Designing a minibinder against a DsrE family protein from Desulfovibrio

The site on this DsrE family protein from Desulfovibrio poses a problem of mixed chemistry. It is mostly helical, and its hydrophobic side chains lie among charged and polar ones. A binder has to cover the greasy patches while leaving the polar groups either a partner or access to water.

The target sequence is MQPDTERQPEKLCIIWSSRDPEVARNLVFMYGGNALPKGWWKEVTLVVWGPSQQMLAFDAATRKELSLLQERGVHIIACRACAERYNLTAVLEEMGLEVDYVGAFFTSVLKSPEWSSVTF

The 94-residue starting binder is NHLSEARRNRIAEELLPQILKVSKELLGVSQGAEGEVNVGVFQNVEKNTLIIPVQFGEAVFRVVLDLRRRTLLIENTKTGKSRRVEADAPALNQ

Predicted starting complex, target first:
């Protein structure tokens, strides 16, 4: 794909780190859940990175909301380094989530004109 | 094959005393030991299992209920120590 000086990013990477349920509900799930159906972004990746993993493992409402994002086409990756720190790797994998190291991916996002990123 | 959310929660609630008893034995602490308890529940329909992550204090346990065999695997995710026991939950008979 050739660069275009008027081009705007078409892909969104959301880093979800906060364990605050209001941040999850009103920012991550609300914006992330609308981004693809509303046509605001062509691709959305949600990276579950930090204390949000503990919320995800133990809160049924949060898990239900994440499943809705997946149904809408959001690609979801849990940070393996954090999961190892929290001893949650096996639990997150059993939930059906991709668990992988995300540092190189996120670095490529930050350096790419095709991506925007936001951290909650 | 999908259990309702209410039935999944009831099964987990009924199993929790058994899960905590085994978890404390795996930690080597007394049954009177206190700690923060957090419990999750989700179903793996493909494997016909309930996954019931349990936090007790700083420890996290992966708990897998085989819905067909009615057995629990209870594993300390940090140490890998585990035990398999027969699940004792009346809601499994409904």
């Amino acid at each position: 794909m050739q660069p275009d000086t008027e081009r705007q990013p078409e892909k969104l990477c959301i880093i979800w780190s906060s364990r605050d349920p209001e941040v999850a509900r009103n920012l991550v799930f609300m914006y992330g859940g609308n981004a693809l159906p509303k046509g605001w972004w062509k691709e959305v990746t949600l990276v579950v990175w930090g204390p949000s993993q503990q919320m995800l493992a133990f809160d049924a409402a949060t898990r239900k909301e994440l499943s809705l994002l997946q149904e809408r086409g959001v690609h979801i990756i849990a940070c393996r380094a954090c999961a190892e720190r929290y001893n949650l790797t096996a639990v997150l994998e059993e939930m059906g989530l991709e668990v992988d190291y995300v540092g190189a991916f996120f670095t490529s996002v930050l350096k790419s004109p095709e991506w925007s990123s936001v951290t909650f | 094959n999908h259990l309702s959310e209410a039935r999944r929660n009831r099964i987990a609630e009924e199993l929790l005393p058994q899960i905590l008893k085994v978890s404390k034995e795996l930690l080597g602490v007394s049954q009177g030991a206190e700690g923060e308890v957090n419990v999750g529940v989700f179903q793996n329909v493909e494997k016909n299992t309930l996954i019931i992550p349990v936090q007790f204090g700083e420890a996290v346990f992966r708990v897998v209920l085989d819905l067909r065999r009615r057995t629990l695997l209870i594993e300390n995710t940090k140490t890998g120590k585990s035990r398999r026991v027969e699940a004792d939950a009346p809601a499994l008979n409904q």

The starting design meets the target mainly with three strands and a loop. Each variant makes one replacement in the current lead, the best design so far. Nothing here has been tested at the bench, so all structures and effects on binding are computed.

The variant with proline in place of Glu5 shows essentially unchanged predicted binding. This glutamate, in the binder's first helix, only grazes the target's Ala60, and proline makes no lasting contact. There seems little to lose here, and the starting design remains the lead.

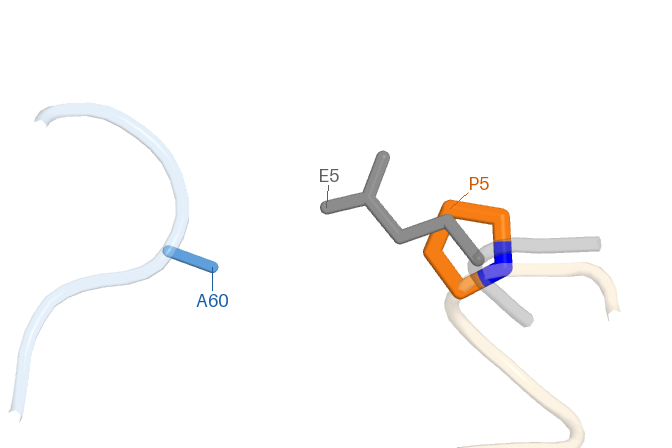
Proline in place of Glu5 near the target's Ala60, with the old side chain gray, the new one orange and target residues blue. Here and below, any dashes link polar atoms that lie close in one sampled model; a bond that most other predictions lack is treated as absent in the text.

With lysine in place of Gly40, predicted binding weakens. The glycine, on the first strand, lies lightly against the target's Ala57 and Phe58. Lysine rests on Phe58 and other contacts rearrange, with the binder's Phe42 leaving the target's Glu94. A long, charged side chain may be hard to accommodate here, and it is not kept.

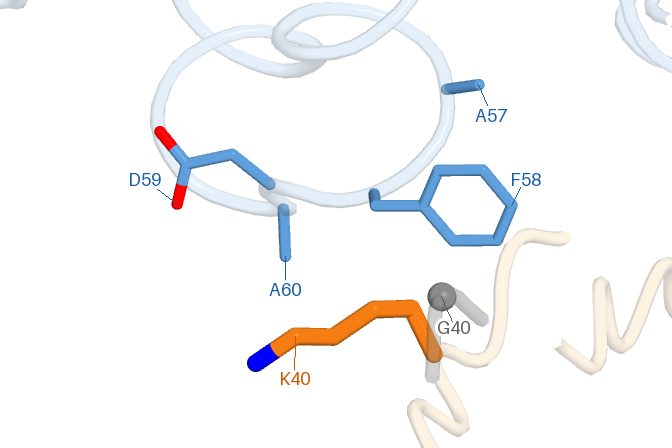
Lysine in place of Gly40, with target residues Ala57 to Ala60.

The variant with threonine in place of Ile51 is predicted to bind more strongly than the current lead. Both side chains lie against the target's Glu94 from the second strand, and the binder's Val60 now reaches the target's Leu88. A smaller residue bearing a hydroxyl is plausibly a better neighbor for a carboxylate. Thr51 is carried forward.

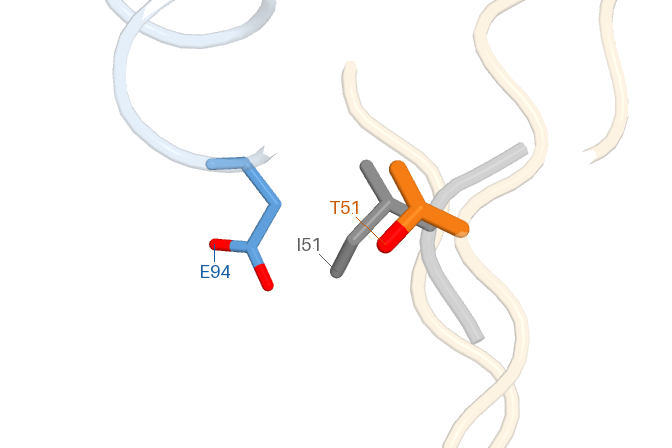
Threonine in place of Ile51, beside the target's Glu94.

Owing to valine in place of Lys78, the modelled complex weakens sharply. The lysine sits in a binder loop and leans on Asn87, in a loop of the target. With valine, the binder cannot be placed reliably, so there are no new contacts to interpret. Lysine's reach or charge may matter, and it stays.

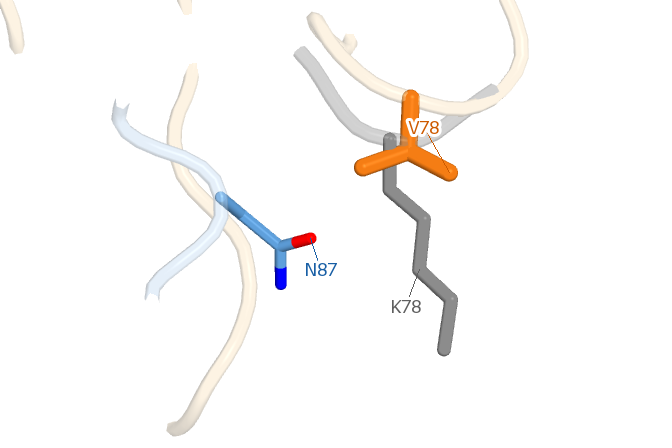
Valine in place of Lys78, near the target's Asn87.

The variant with tyrosine in place of Phe42 shows much poorer predicted binding. In the current lead, this first-strand ring lies against target residues Ala57 to Ala60, Arg63 and Met95. Tyrosine hydrogen-bonds to the target backbone at Leu56, Ala57 and Phe58, but loses packing against Phe58, Asp59 and Ala60. The new bonds apparently do not repay the cost of taking a hydroxyl out of water and disturbing the fit. Phe42 stays.

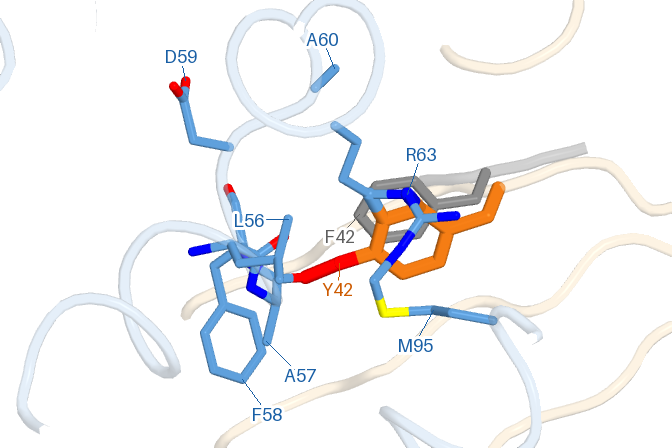
Tyrosine in place of Phe42, with target residues including Leu56, Ala57, Phe58, Arg63 and Met95.

With aspartate in place of Lys78, predicted binding falls steeply. As with valine, no trustworthy binding arrangement emerges to compare with lysine's contact on the target's Asn87. Both replacements shorten the side chain and remove its positive charge, so the two explanations cannot be separated. The lead is unchanged.

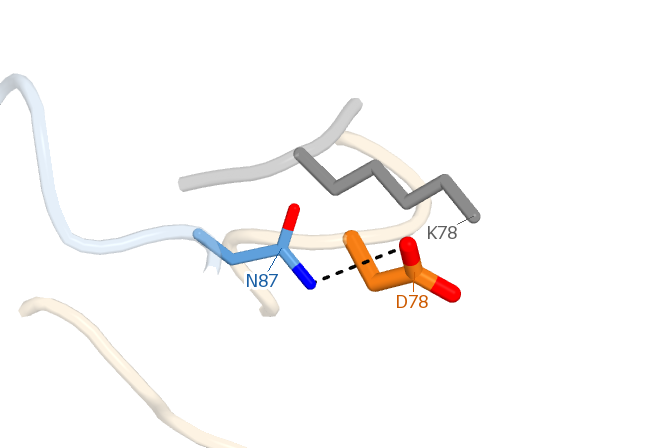
Aspartate in place of Lys78, near the target's Asn87.

The variant with glutamate in place of Thr49 is expected to bind less strongly than the current lead. The threonine, on the second strand, has no regular contact with the target, whereas glutamate brings a negative charge close to the target's Glu94. Repulsion is the likely cause, a reminder that a residue outside the interface can still reach into it. Thr49 is retained.

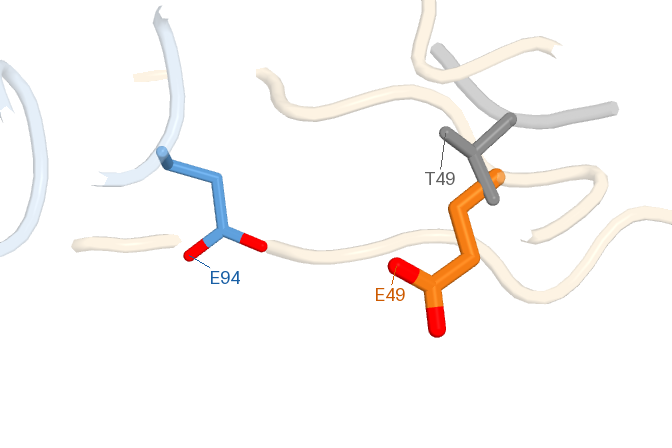
Glutamate in place of Thr49, near the target's Glu94.

Owing to methionine in place of Phe42, the predicted complex becomes far weaker. Methionine holds none of the ring's contacts, and the binder shifts, so that its Val41 meets the target's Ala57 and Ala60 and its Gln43 meets Met95. Hydrophobicity alone seems insufficient, as a flexible chain lacks the ring's broad, rigid face. The variant is dropped.

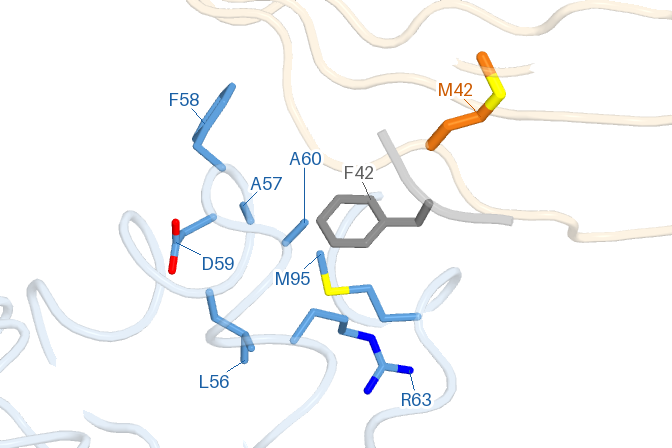
Methionine in place of Phe42, with target residues including Ala57, Ala60, Arg63 and Met95.

The variant with phenylalanine in place of Pro53 shows better predicted binding. From the second strand, proline touches the target's Phe58 and Val91, while phenylalanine spreads over Ala90, Val91 and Glu94. The binder's Gln55 gains a hydrogen bond to the target's Gln54, its Glu5 pairs with Lys64, and its Phe42 reaches Val91. The binder's Arg62 gives up its salt bridge to Glu94 and its packing on Ala90, but the wider coverage seems to outweigh this. Phe53 joins Thr51 in the lead.

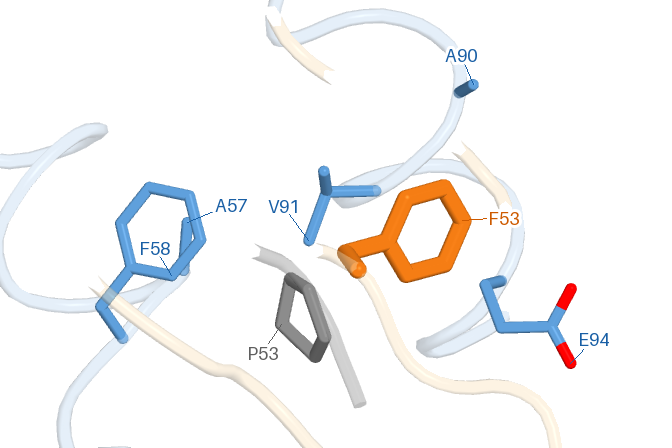
Phenylalanine in place of Pro53, with target residues including Phe58, Ala90, Val91 and Glu94.

With isoleucine in place of Thr77, modelled binding weakens. This loop threonine brushes the target's Asn87 and Ala90, and isoleucine keeps only the faint contact with Ala90. Threonine hydrogen-bonds to the backbone of Asn87 in the starting design, so the missing hydroxyl may be responsible. Thr77 stays.

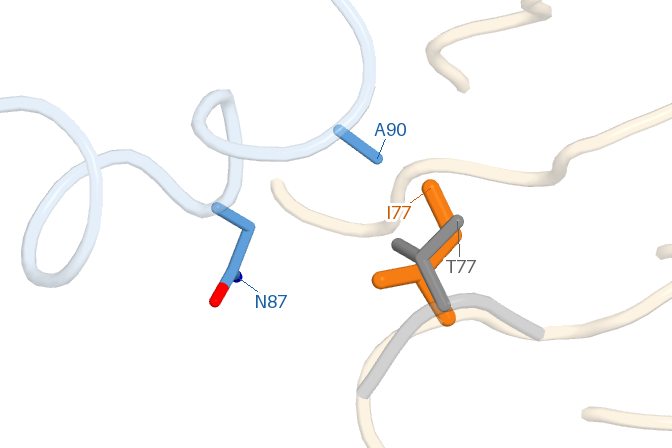
Isoleucine in place of Thr77, near the target's Asn87 and Ala90.

The variant with aspartate in place of Arg62 is predicted to bind far less strongly than the current lead. The arginine, on the third strand, now only skims the target's Ala90, yet aspartate leaves the binder's placement uncertain. So slight a contact does not explain the loss, though reversing a charge near the target's Glu94 might. Arg62 is kept.

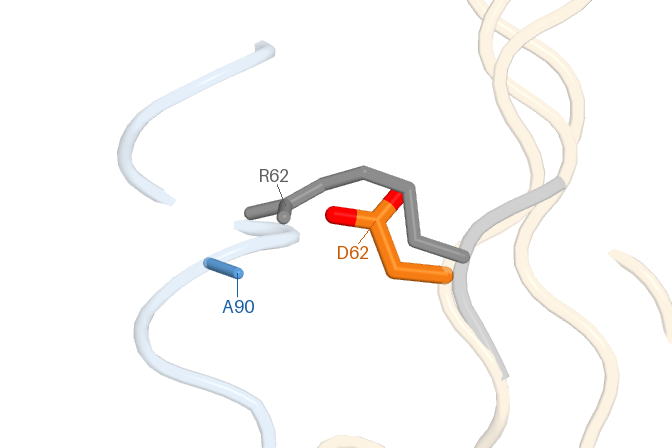
Aspartate in place of Arg62, near the target's Ala90.

Owing to isoleucine in place of Phe53, the computed complex weakens greatly. Isoleucine trades the ring's contacts with the target's Ala90 and Glu94 for Phe58, keeping Val91, much like the original proline. The binder's Thr51 and Arg62 form polar bonds with Glu94, but its Gln55 loses the target's Gln54. The ring's reach appears to be worth more, and the lead stands.

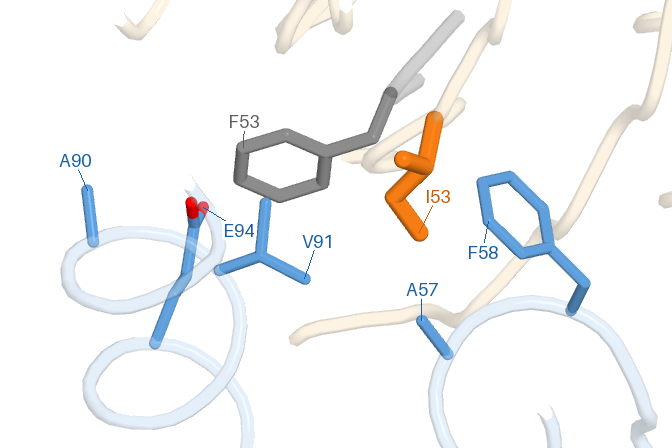
Isoleucine in place of Phe53, with target residues including Phe58, Ala90, Val91 and Glu94.

The variant with glutamate in place of Phe42 shows far poorer predicted binding. In this lead the ring contacts the target's Arg63, Val91, Glu94 and Met95. Glutamate forms a salt bridge with Arg63, but abandons Val91 and Met95 and sits against the like-charged Glu94. Together with tyrosine and methionine, it suggests that the position needs a wholly nonpolar ring. Phe42 remains.

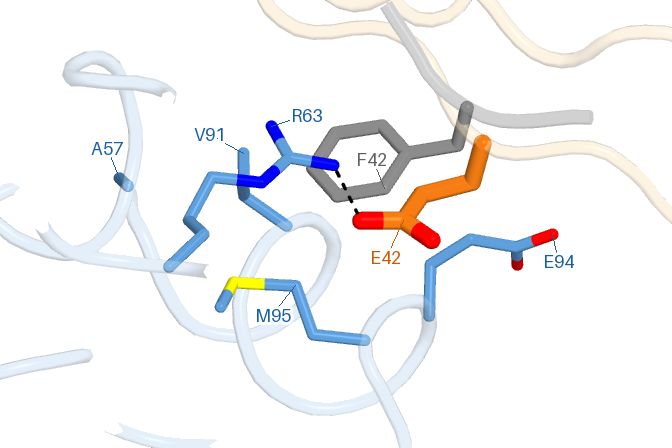
Glutamate in place of Phe42, with target residues including Arg63, Val91, Glu94 and Met95.

With leucine in place of Phe53, predicted binding drops a long way. Like isoleucine, leucine settles on the target's Phe58 and Val91 and misses Ala90 and Glu94. The salt bridge from the binder's Arg62 returns, but its Thr51, Gln55 and Val60 all lose contacts. Neither aliphatic shape seems able to stand in for the ring, which is kept.

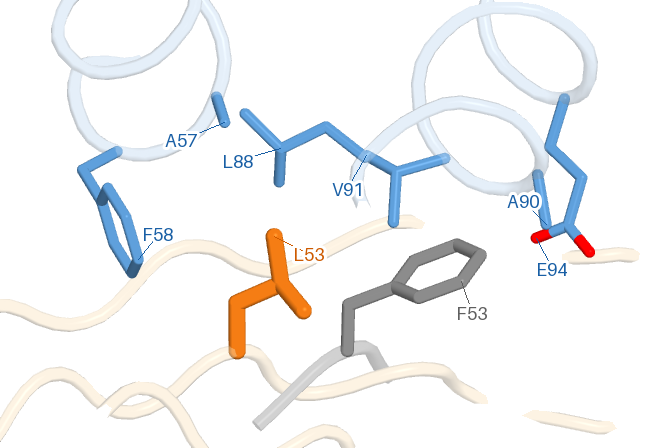
Leucine in place of Phe53, with target residues including Phe58, Ala90, Val91 and Glu94.

The variant with alanine in place of Gly40 is expected to bind more strongly than the current lead. Glycine's glancing contact becomes firm packing of a methyl group against the target's Phe58, with no other contacts changing. Lysine also reaches that ring, so the benefit probably comes from filling a small gap without added charge or excess bulk. Ala40 is carried forward.

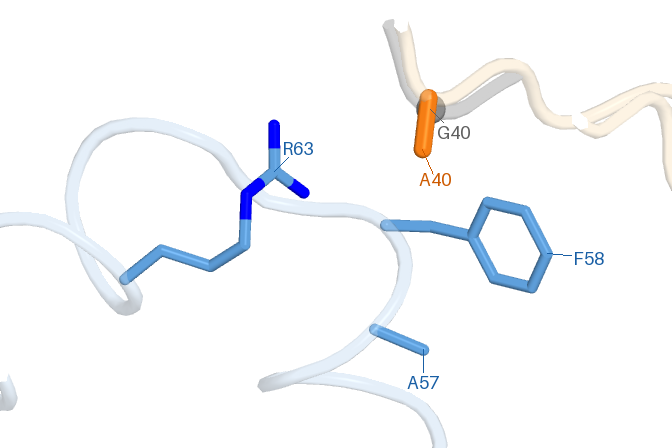
Alanine in place of Gly40, with the target's Ala57, Phe58 and Arg63.

Owing to phenylalanine in place of Val60, the predicted complex is greatly weakened. The valine, on the third strand, rests on the target's Asn87, and phenylalanine extends to Phe58, Leu88 and Val91 as well. The added contacts do not account for the loss, though the ring may crowd an already filled space. Val60 stays.

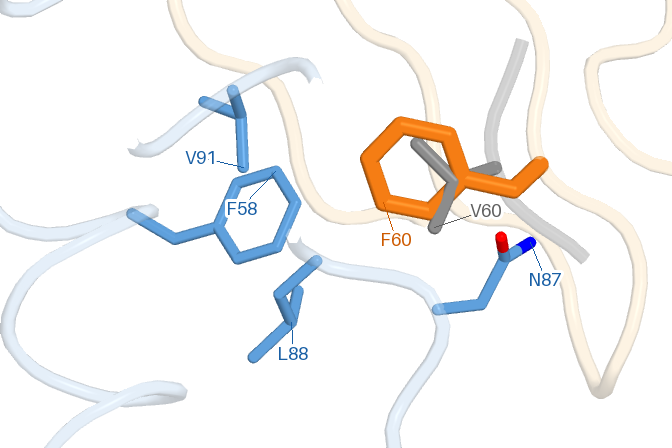
Phenylalanine in place of Val60, with the target's Phe58, Asn87, Leu88 and Val91.

The variant with phenylalanine in place of the binder's Glu58 shows about the same predicted binding. Old and new side chains alike sit in a loop and scarcely reach the target's Asn87. The position is probably too peripheral for its chemistry to count, and the lead does not change.

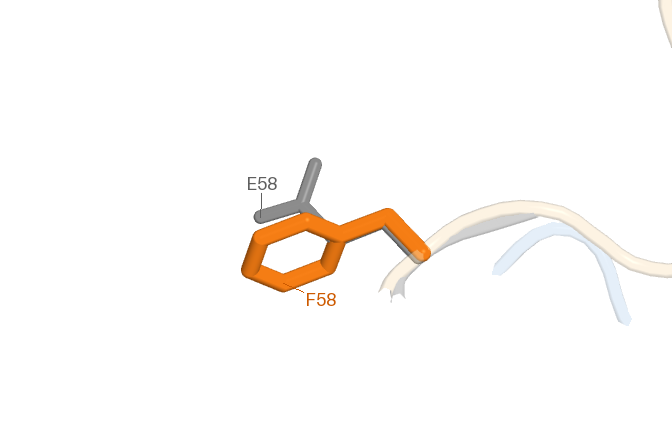
Phenylalanine in place of the binder's Glu58, with no target residue close enough to be drawn.

The best design overall combines Ala40, Thr51 and Phe53. Its interface is modelled with confidence, and it is predicted to bind far better than the starting design.

Its sequence is NHLSEARRNRIAEELLPQILKVSKELLGVSQGAEGEVNVAVFQNVEKNTLTIFVQFGEAVFRVVLDLRRRTLLIENTKTGKSRRVEADAPALNQ

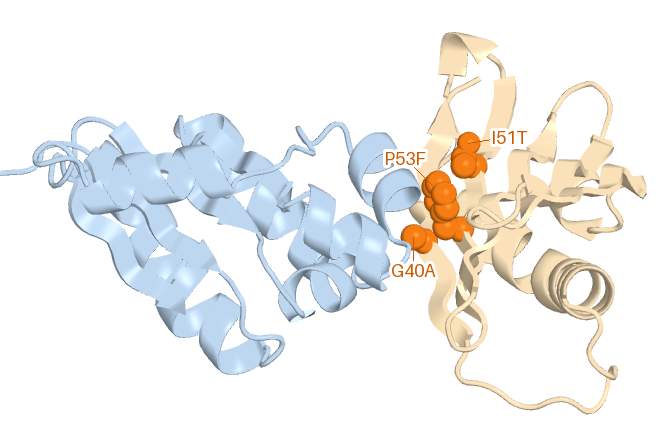
The final complex, with the target pale blue, the binder pale orange and the side chains that differ from the start as orange spheres.

For this target, the predictions favor a core of two phenylalanines, binder Phe42 against Arg63, Val91, Glu94 and Met95, and binder Phe53 across Ala90, Val91 and Glu94. The target's Phe58 is best met by a small alanine at binder position 40, alongside Asn38 and Gln55. Around this core, the binder's Thr51 lies beside the target's Glu94, its Gln55 bonds to Gln54 and its Glu5 pairs with Lys64, while a compact Val60 and a hydrogen-bonding Thr77 meet Asn87.

The predictions also favor keeping the binder's Arg62 and Lys78, although neither makes a firm contact in the final model. They argue against acidic side chains near the target's Glu94, bulk at binder positions 40 and 60, and giving up either ring, even for a new hydrogen bond or salt bridge.